Target, small ribosomal subunit protein uS17 from Katanobacteria: MAKQITGTILSKSGEHTVTVGVDVMKIHPRYKKRYTRVTKYHVHDFSGTSQVGDVVTIIETRPISKTKKWIIVEKT

Starting antibody Fv: VH: EVQLVESGGGLVQPGGSLRLSCAASGYISGLSLVHWVRQAPGKGLEWIGGIVPYYGTTIFSPKFKGRFTISADTSKNTAYLQMNSLRAEDTAVYYCARGGKGTPMAYWGQGTLVTVSS VL: DIQMTQSPSSLSASVGDRVTITCRASSSSSNIIVHWYQQKPGKAPKLLIYSNNKLQSGVPSRFSGSRSGTDFTLTISSLQPEDFATYYCQQQFFLYTFGQGTKVEIK

The site lay mostly on strands, around Gln4 to Thr6, Val22 to Met25, Val55 to Glu60 and Ile71 to Lys75, with loop residues such as Phe46 and Thr76. Antibody residues carry H: (heavy) or L: (light) and are numbered sequentially along each chain; unprefixed residues are the target's. All structures and binding effects here came from computational prediction, not from experiments.

## Variant 1

H:leucine 33, L:asparagine 31 and L:phenylalanine 94 were all mutated to tryptophan, and H:histidine 35 to arginine. The starting antibody had no reliable placement on the target, so their original contacts were unknown. Predicted binding was weaker. The placement stayed uncertain, leaving no structural explanation.

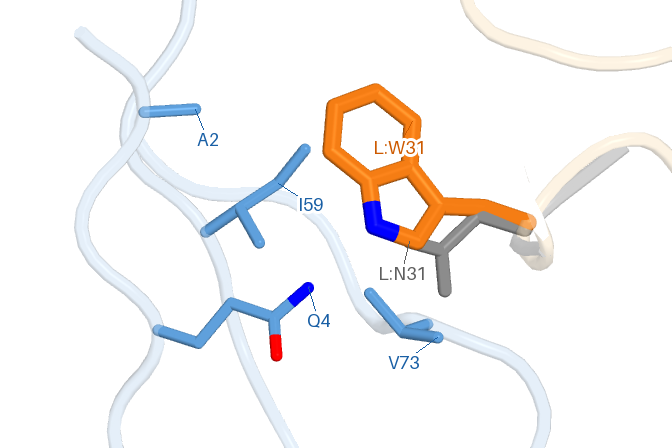
L:asparagine 31 to tryptophan near Ala2, Gln4, Ile59 and Val73, with the old binder overlaid on the new pose (old side chain gray, new orange, target blue). Each close-up shows one of several predicted models, with close polar atoms joined by dashes; the discussion ignores those that don't recur across predictions.

## Variant 2

L:glutamine 92 to tyrosine put an aromatic ring at a CDR-L3 position with no established partners. It was expected to reduce affinity, and again no trustworthy complex emerged to show why.

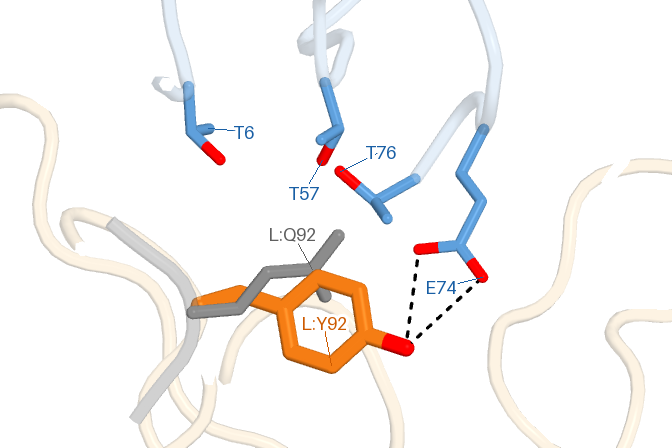
L:glutamine 92 to tyrosine, with Thr6, Thr57, Glu74 and Thr76.

## Variant 3

This variant combined H:tyrosine 55 to phenylalanine, H:threonine 58 to lysine, L:asparagine 31 to glutamate and L:glutamine 92 to valine, all without known contacts. The set was predicted to be harmful. Docking remained unresolved, and the starting antibody was still the parent sequence.

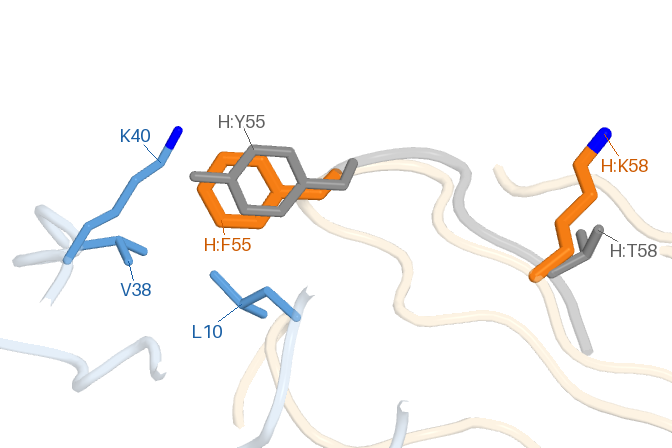
H:tyrosine 55 to phenylalanine and H:threonine 58 to lysine near Leu10, Val38 and Lys40, with the old binder overlaid on the new pose.

## Variant 4

H:leucine 31 to tyrosine changed a CDR-H1 residue whose partners were also undefined. Predicted binding was much stronger, and this became the parent sequence. The antibody now docked convincingly, with H:Tyr31 against Phe46. The ring may have fitted that hydrophobic surface better than leucine, although one contact hardly explained so large a gain.

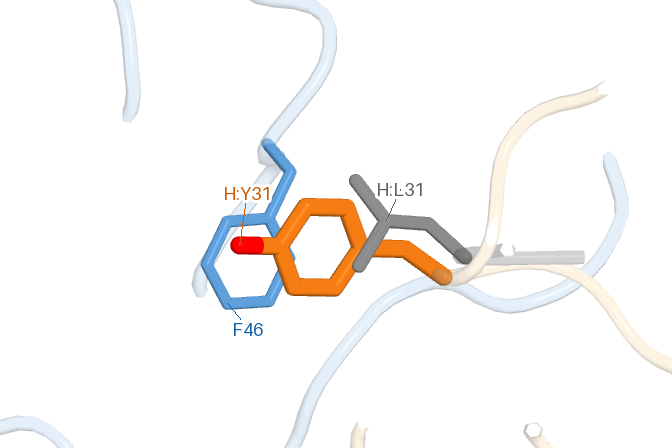
H:leucine 31 to tyrosine, with Phe46.

## Variant 5

The mutations were H:tyrosine 31 to serine, H:glycine 102 to arginine, L:serine 51 to glutamate and L:phenylalanine 93 to alanine. H:Tyr31 had rested on Phe46, H:Gly102 had grazed Lys75 and Thr76, and L:Ser51 had hydrogen-bonded to the Thr76 backbone. L:Phe93 had covered Ile5, Thr6 and Val22, its backbone bonding to Gln4 and Thr6.

The combination was expected to reduce affinity sharply. No dependable pose survived, perhaps because two packing rings disappeared together.

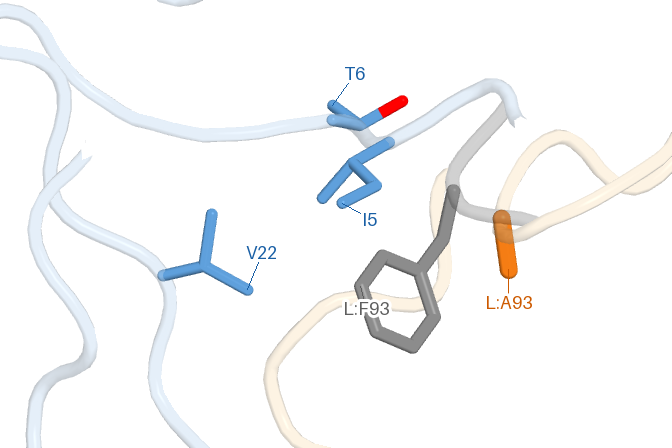
L:phenylalanine 93 to alanine, with Ile5, Thr6 and Val22.

## Variant 6

H:glycine 102 to proline accompanied L:serine 30 to glycine, L:phenylalanine 93 to isoleucine and L:leucine 95 to glycine. Besides the contacts of H:Gly102 and L:Phe93, this involved hydrogen bonds from L:Ser30 to Asp23 and from the L:Leu95 backbone to Gln4.

Predicted binding was far weaker, and the docking became uncertain. Proline restricts a backbone and glycine loosens it, so several loops may have changed shape.

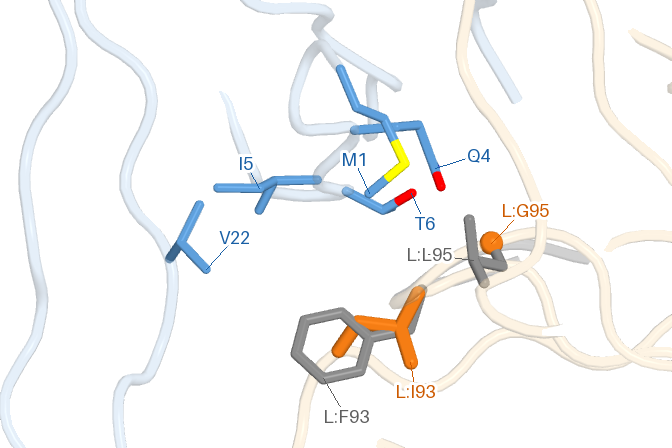
L:phenylalanine 93 to isoleucine and L:leucine 95 to glycine, with Gln4, Ile5, Thr6 and Val22.

## Variant 7

L:asparagine 31 to tyrosine replaced a residue that lay against Val22 and Asp23 and hydrogen-bonded to the Asp23 backbone. This alone was predicted to be very harmful. The complex lost its defined arrangement, suggesting that a compact amide suited this strand better than a long aromatic side chain.

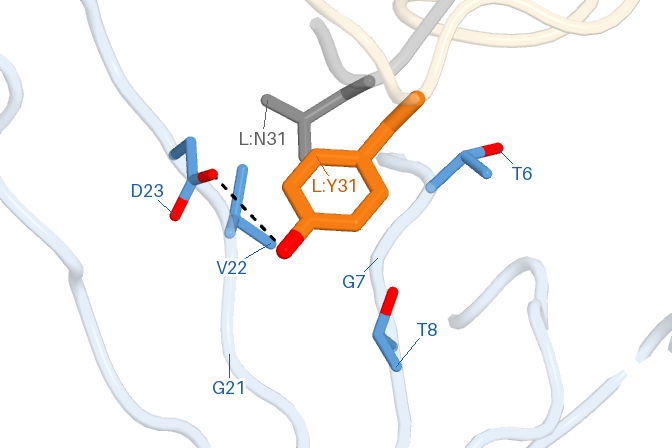
L:asparagine 31 to tyrosine, with Thr6, Thr8, Val22 and Asp23.

## Variant 8

H:tyrosine 55 to phenylalanine removed the hydroxyl from a CDR-H2 ring touching Phe46, Thr61, Arg62, Ile64 and Ile71. The mutation was expected to enhance affinity and joined the parent sequence.

The ring kept all those partners except Arg62, while H:Thr57 left Ile59 and L:Phe93 lost one bond to Thr6. The largely nonpolar patch probably favored a ring with no hydroxyl to strip of water. Variant 3 had included this mutation, but alongside others and in a different parent sequence.

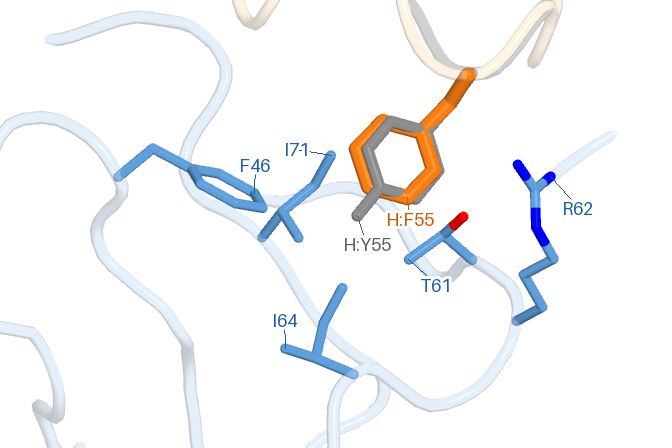
H:tyrosine 55 to phenylalanine, with Phe46, Thr61, Arg62, Ile64 and Ile71.

## Variant 9

H:tyrosine 31 to asparagine was combined with L:serine 30 to glycine, L:asparagine 31 to arginine and L:phenylalanine 94 to leucine. The old residues had engaged Phe46, Asp23, Val22 with Asp23, and, faintly, Gln4, respectively. A large drop in affinity was predicted.

H:Asn31 still reached Phe46 and L:Leu94 met Ile5, but L:Gly30 and L:Arg31 only brushed the target. Losing both hydrogen bonds to Asp23 probably contributed, as may the broken backbone bond between H:Leu33 and Val73.

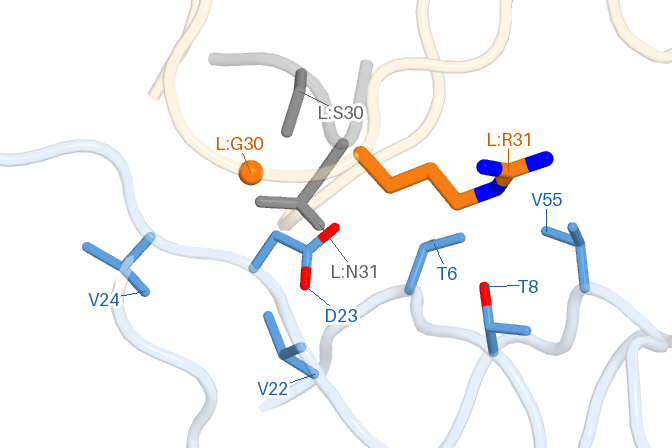
L:asparagine 31 to arginine and L:serine 30 to glycine, with Thr6, Val22, Asp23 and Val55.

## Variant 10

L:phenylalanine 93 to threonine exchanged the ring covering Ile5, Thr6 and Val22 for a small polar group. Predicted binding was much weaker. L:Thr93 held Thr6 through its backbone, but the packing and the bond to Gln4 vanished, as did a backbone bond between H:Thr58 and Ala2. In this parent sequence, nothing appeared to compensate for the ring.

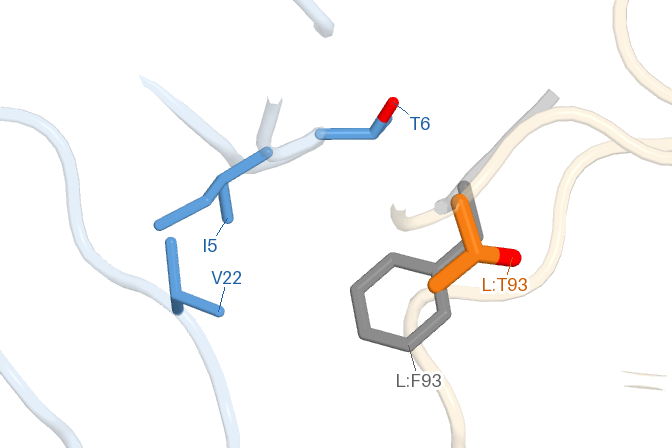
L:phenylalanine 93 to threonine, with Ile5, Thr6 and Val22.

## Variant 11

The mutations were H:serine 32 to threonine, H:threonine 103 to valine, L:phenylalanine 93 to proline and L:leucine 95 to valine. H:Ser32 had skimmed Val73, while the other three had made backbone bonds to Lys75, Gln4 or Thr6.

Together they were predicted to be severely harmful, and no credible pose remained. Proline lacks a backbone NH and may have disrupted pairing with Thr6, though its effect was not isolated.

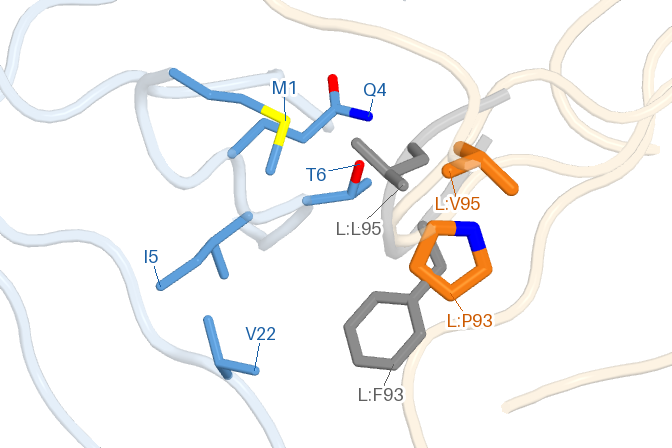
L:phenylalanine 93 to proline and L:leucine 95 to valine, with Gln4, Ile5, Thr6 and Val22.

## Variant 12

This variant carried H:tyrosine 31 to isoleucine, H:valine 52 to leucine, H:glycine 102 to glutamate and L:serine 51 to threonine. H:Tyr31 had contacted Phe46, H:Val52 had sat on Val73, and the other two had lain at the target's C-terminus. The set was expected to reduce affinity.

H:Ile31 kept Phe46, H:Leu52 added Ile59, H:Glu102 formed a salt bridge with Lys75, and L:Thr51 fitted more closely against Thr76. However, the backbone bonds from H:Leu33 to Val73 and H:Thr103 to Lys75 broke, which may have outweighed those gains.

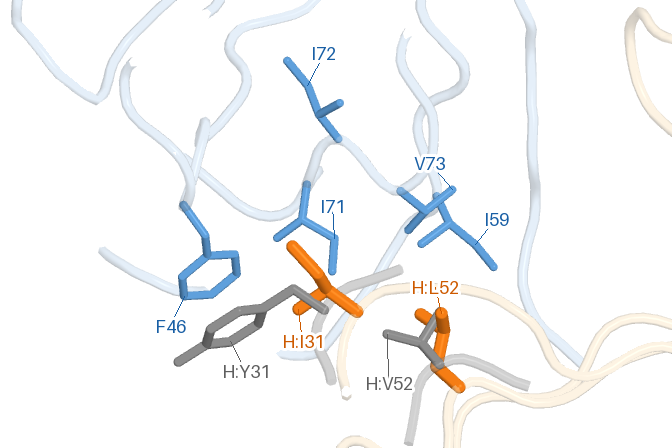
H:valine 52 to leucine and H:tyrosine 31 to isoleucine, with Phe46, Ile59 and Val73.

## Variant 13

H:tyrosine 31 to lysine and H:glycine 102 to tyrosine came with L:asparagine 31 to serine and L:phenylalanine 93 to tyrosine. The originals had touched Phe46, the C-terminus, Val22 with Asp23, and Gln4 to Thr6 with Val22, respectively. Predicted binding fell steeply. With the docking unresolved, no single cause could be identified.

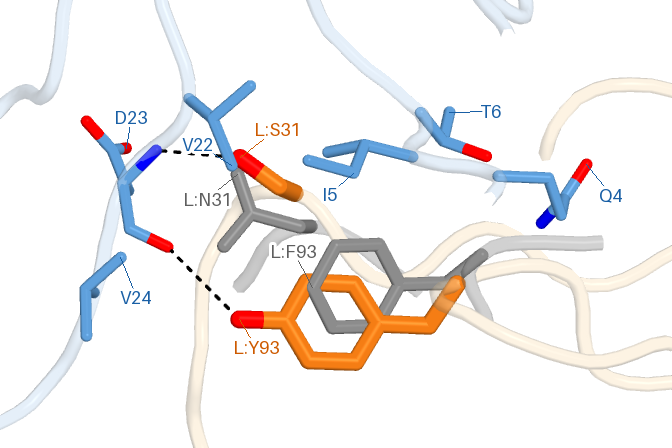
L:phenylalanine 93 to tyrosine and L:asparagine 31 to serine, with Ile5, Thr6, Val22 and Asp23.

## Variant 14

L:phenylalanine 93 to asparagine put an amide in place of the ring on Ile5, Thr6 and Val22. It was predicted to be harmful. The backbone of L:Asn93 bonded to Gln4 and Thr6, and L:Phe94 reached Ile5, but both L:Asn93 and L:Asn31 were out of contact with Val22. Uncovering that hydrophobic residue was a plausible cost.

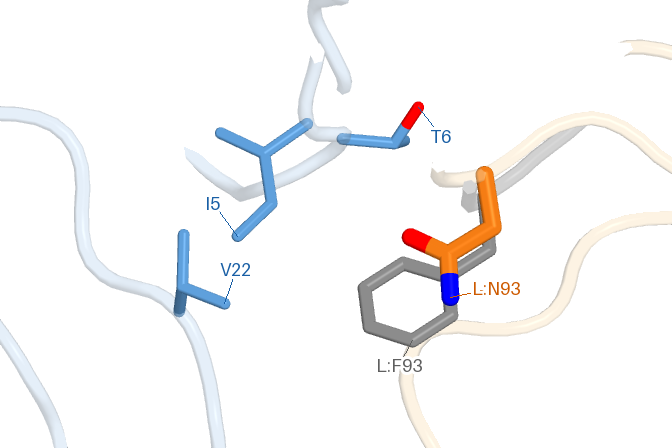
L:phenylalanine 93 to asparagine, with Ile5, Thr6 and Val22.

## Variant 15

L:glutamine 92 to asparagine shortened a residue that hydrogen-bonded to Thr57 and Glu74 and, through its backbone, to Thr6. The mutation was predicted to be harmless, with no clear gain, and was not adopted. L:Asn92 lost Glu74 but added a backbone bond to Gln4, while L:Phe93 lost its own. These and other nearby trades seemed to cancel.

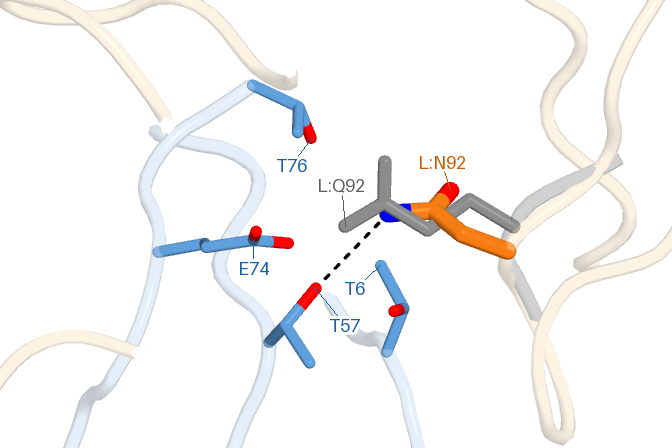
L:glutamine 92 to asparagine, with Thr6, Thr57, Glu74 and Thr76.

## Variant 16

L:serine 30 to isoleucine was combined with L:glutamine 92 to asparagine, L:phenylalanine 93 to threonine and L:phenylalanine 94 to isoleucine. L:Ser30 had bonded to Asp23, L:Gln92 to Thr6, Thr57 and Glu74, and the two rings had contacted Gln4 to Thr6 and Val22. The group was predicted to be helpful, and all four entered the parent sequence.

L:Ile30 now covered Val22, L:Asn92 held Gln4, Thr6 and Thr57, L:Thr93 paired with the Thr6 backbone, and L:Ile94 grazed Gln4 and Ile5. L:Ser29 and L:Asn31 gained backbone-to-backbone bonds with Met25 and Asp23, replacing the earlier L:Asn31 bond. CDR-L1 may thus have made up for the ring whose loss was costly in variant 10, although no single mutation could be credited.

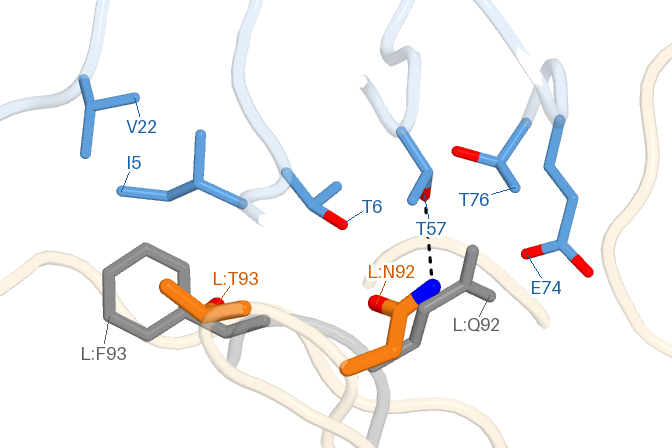
L:glutamine 92 to asparagine and L:phenylalanine 93 to threonine, with Ile5, Thr6, Val22, Thr57 and Glu74.

## Variant 17

The mutations were H:serine 32 to leucine, H:phenylalanine 55 to glycine, H:glycine 99 to aspartate and L:leucine 95 to arginine. H:Phe55 had filled the patch around Phe46, L:Leu95 had bonded to Gln4, and H:Ser32 and H:Gly99 had lightly touched Val73 and Glu74.

Predicted binding was far weaker. The antibody docked differently, with H:Leu32 on Val55 and the H:Gly55 backbone bonded to Asp23. Removing the ring may have released a hydrophobic anchor.

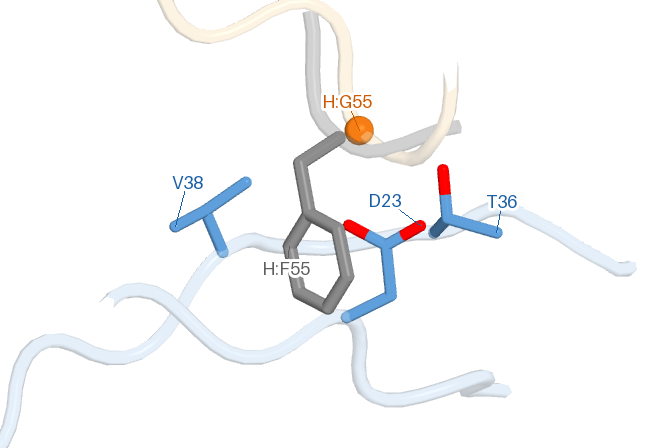
H:phenylalanine 55 to glycine near Asp23, Thr36 and Val38, with the old binder overlaid on the new pose.

## Variant 18

H:tyrosine 31 to isoleucine replaced the ring resting on Phe46 with a branched aliphatic group. Predicted binding was essentially unchanged, and the parent sequence kept its tyrosine. H:Ile31 contacted Phe46 too, so aromaticity seemed unnecessary here. The contacts did not reveal why the original leucine had fared poorly.

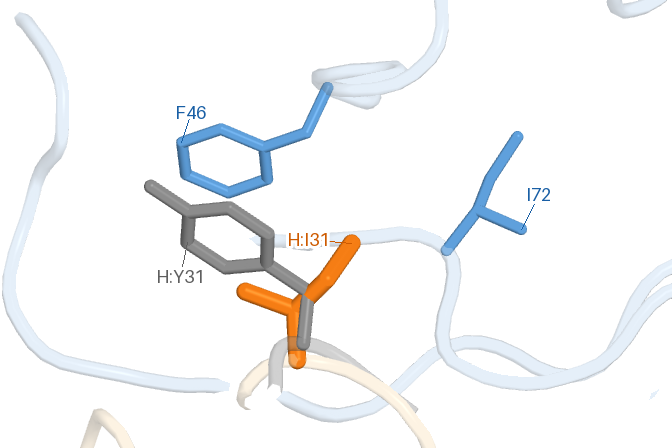
H:tyrosine 31 to isoleucine, with Phe46 and Ile72.

## What the target wants

Variant 16 was the best design, with a well-defined modelled interface and far stronger predicted binding than the start. It carried H:Tyr31, H:Phe55, L:Ile30, L:Asn92, L:Thr93 and L:Ile94.

Final sequence: VH: EVQLVESGGGLVQPGGSLRLSCAASGYISGYSLVHWVRQAPGKGLEWIGGIVPYFGTTIFSPKFKGRFTISADTSKNTAYLQMNSLRAEDTAVYYCARGGKGTPMAYWGQGTLVTVSS VL: DIQMTQSPSSLSASVGDRVTITCRASSSSINIIVHWYQQKPGKAPKLLIYSNNKLQSGVPSRFSGSRSGTDFTLTISSLQPEDFATYYCQQNTILYTFGQGTKVEIK

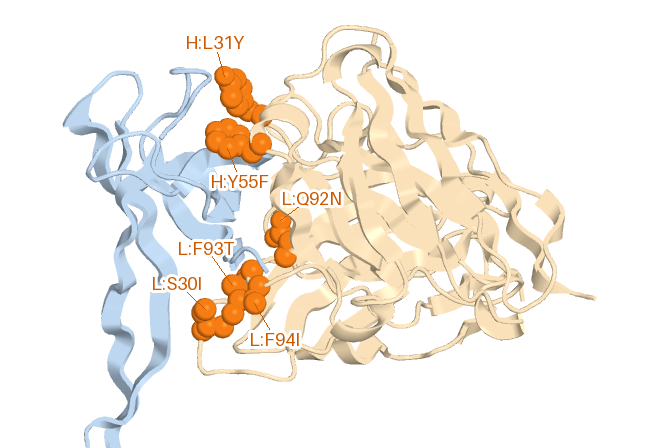
The final complex, with the target pale blue, the binder pale orange and the mutated side chains as orange spheres.

The predictions favored hydrophobic packing around Phe46, with tyrosine or isoleucine at H:31 and phenylalanine at H:55, which also met Ile64 and Ile71. They also favored nonpolar cover for Val22, from either L:Phe93 or L:Ile30.

Backbone hydrogen bonds carried much of the remaining interface: L:Asn92, L:Thr93 and L:Leu95 with Gln4 or Thr6, L:Ser29 and L:Asn31 with Met25 and Asp23, and H:Leu33 and H:Thr103 with Val73 and Lys75. Polar side chains completed it, with an amide at L:92 meeting Thr57, H:His35 and L:Tyr96 meeting Glu74, and L:Ser51 meeting Thr76.

The predictions argued against a bulky residue at L:31, against shrinking L:Phe93 without other cover for Val22, and against trading backbone pairing for extra side-chain contacts, even a salt bridge. Variants that introduced proline or glycine into the contact loops also fared poorly, though those mutations were never tried alone.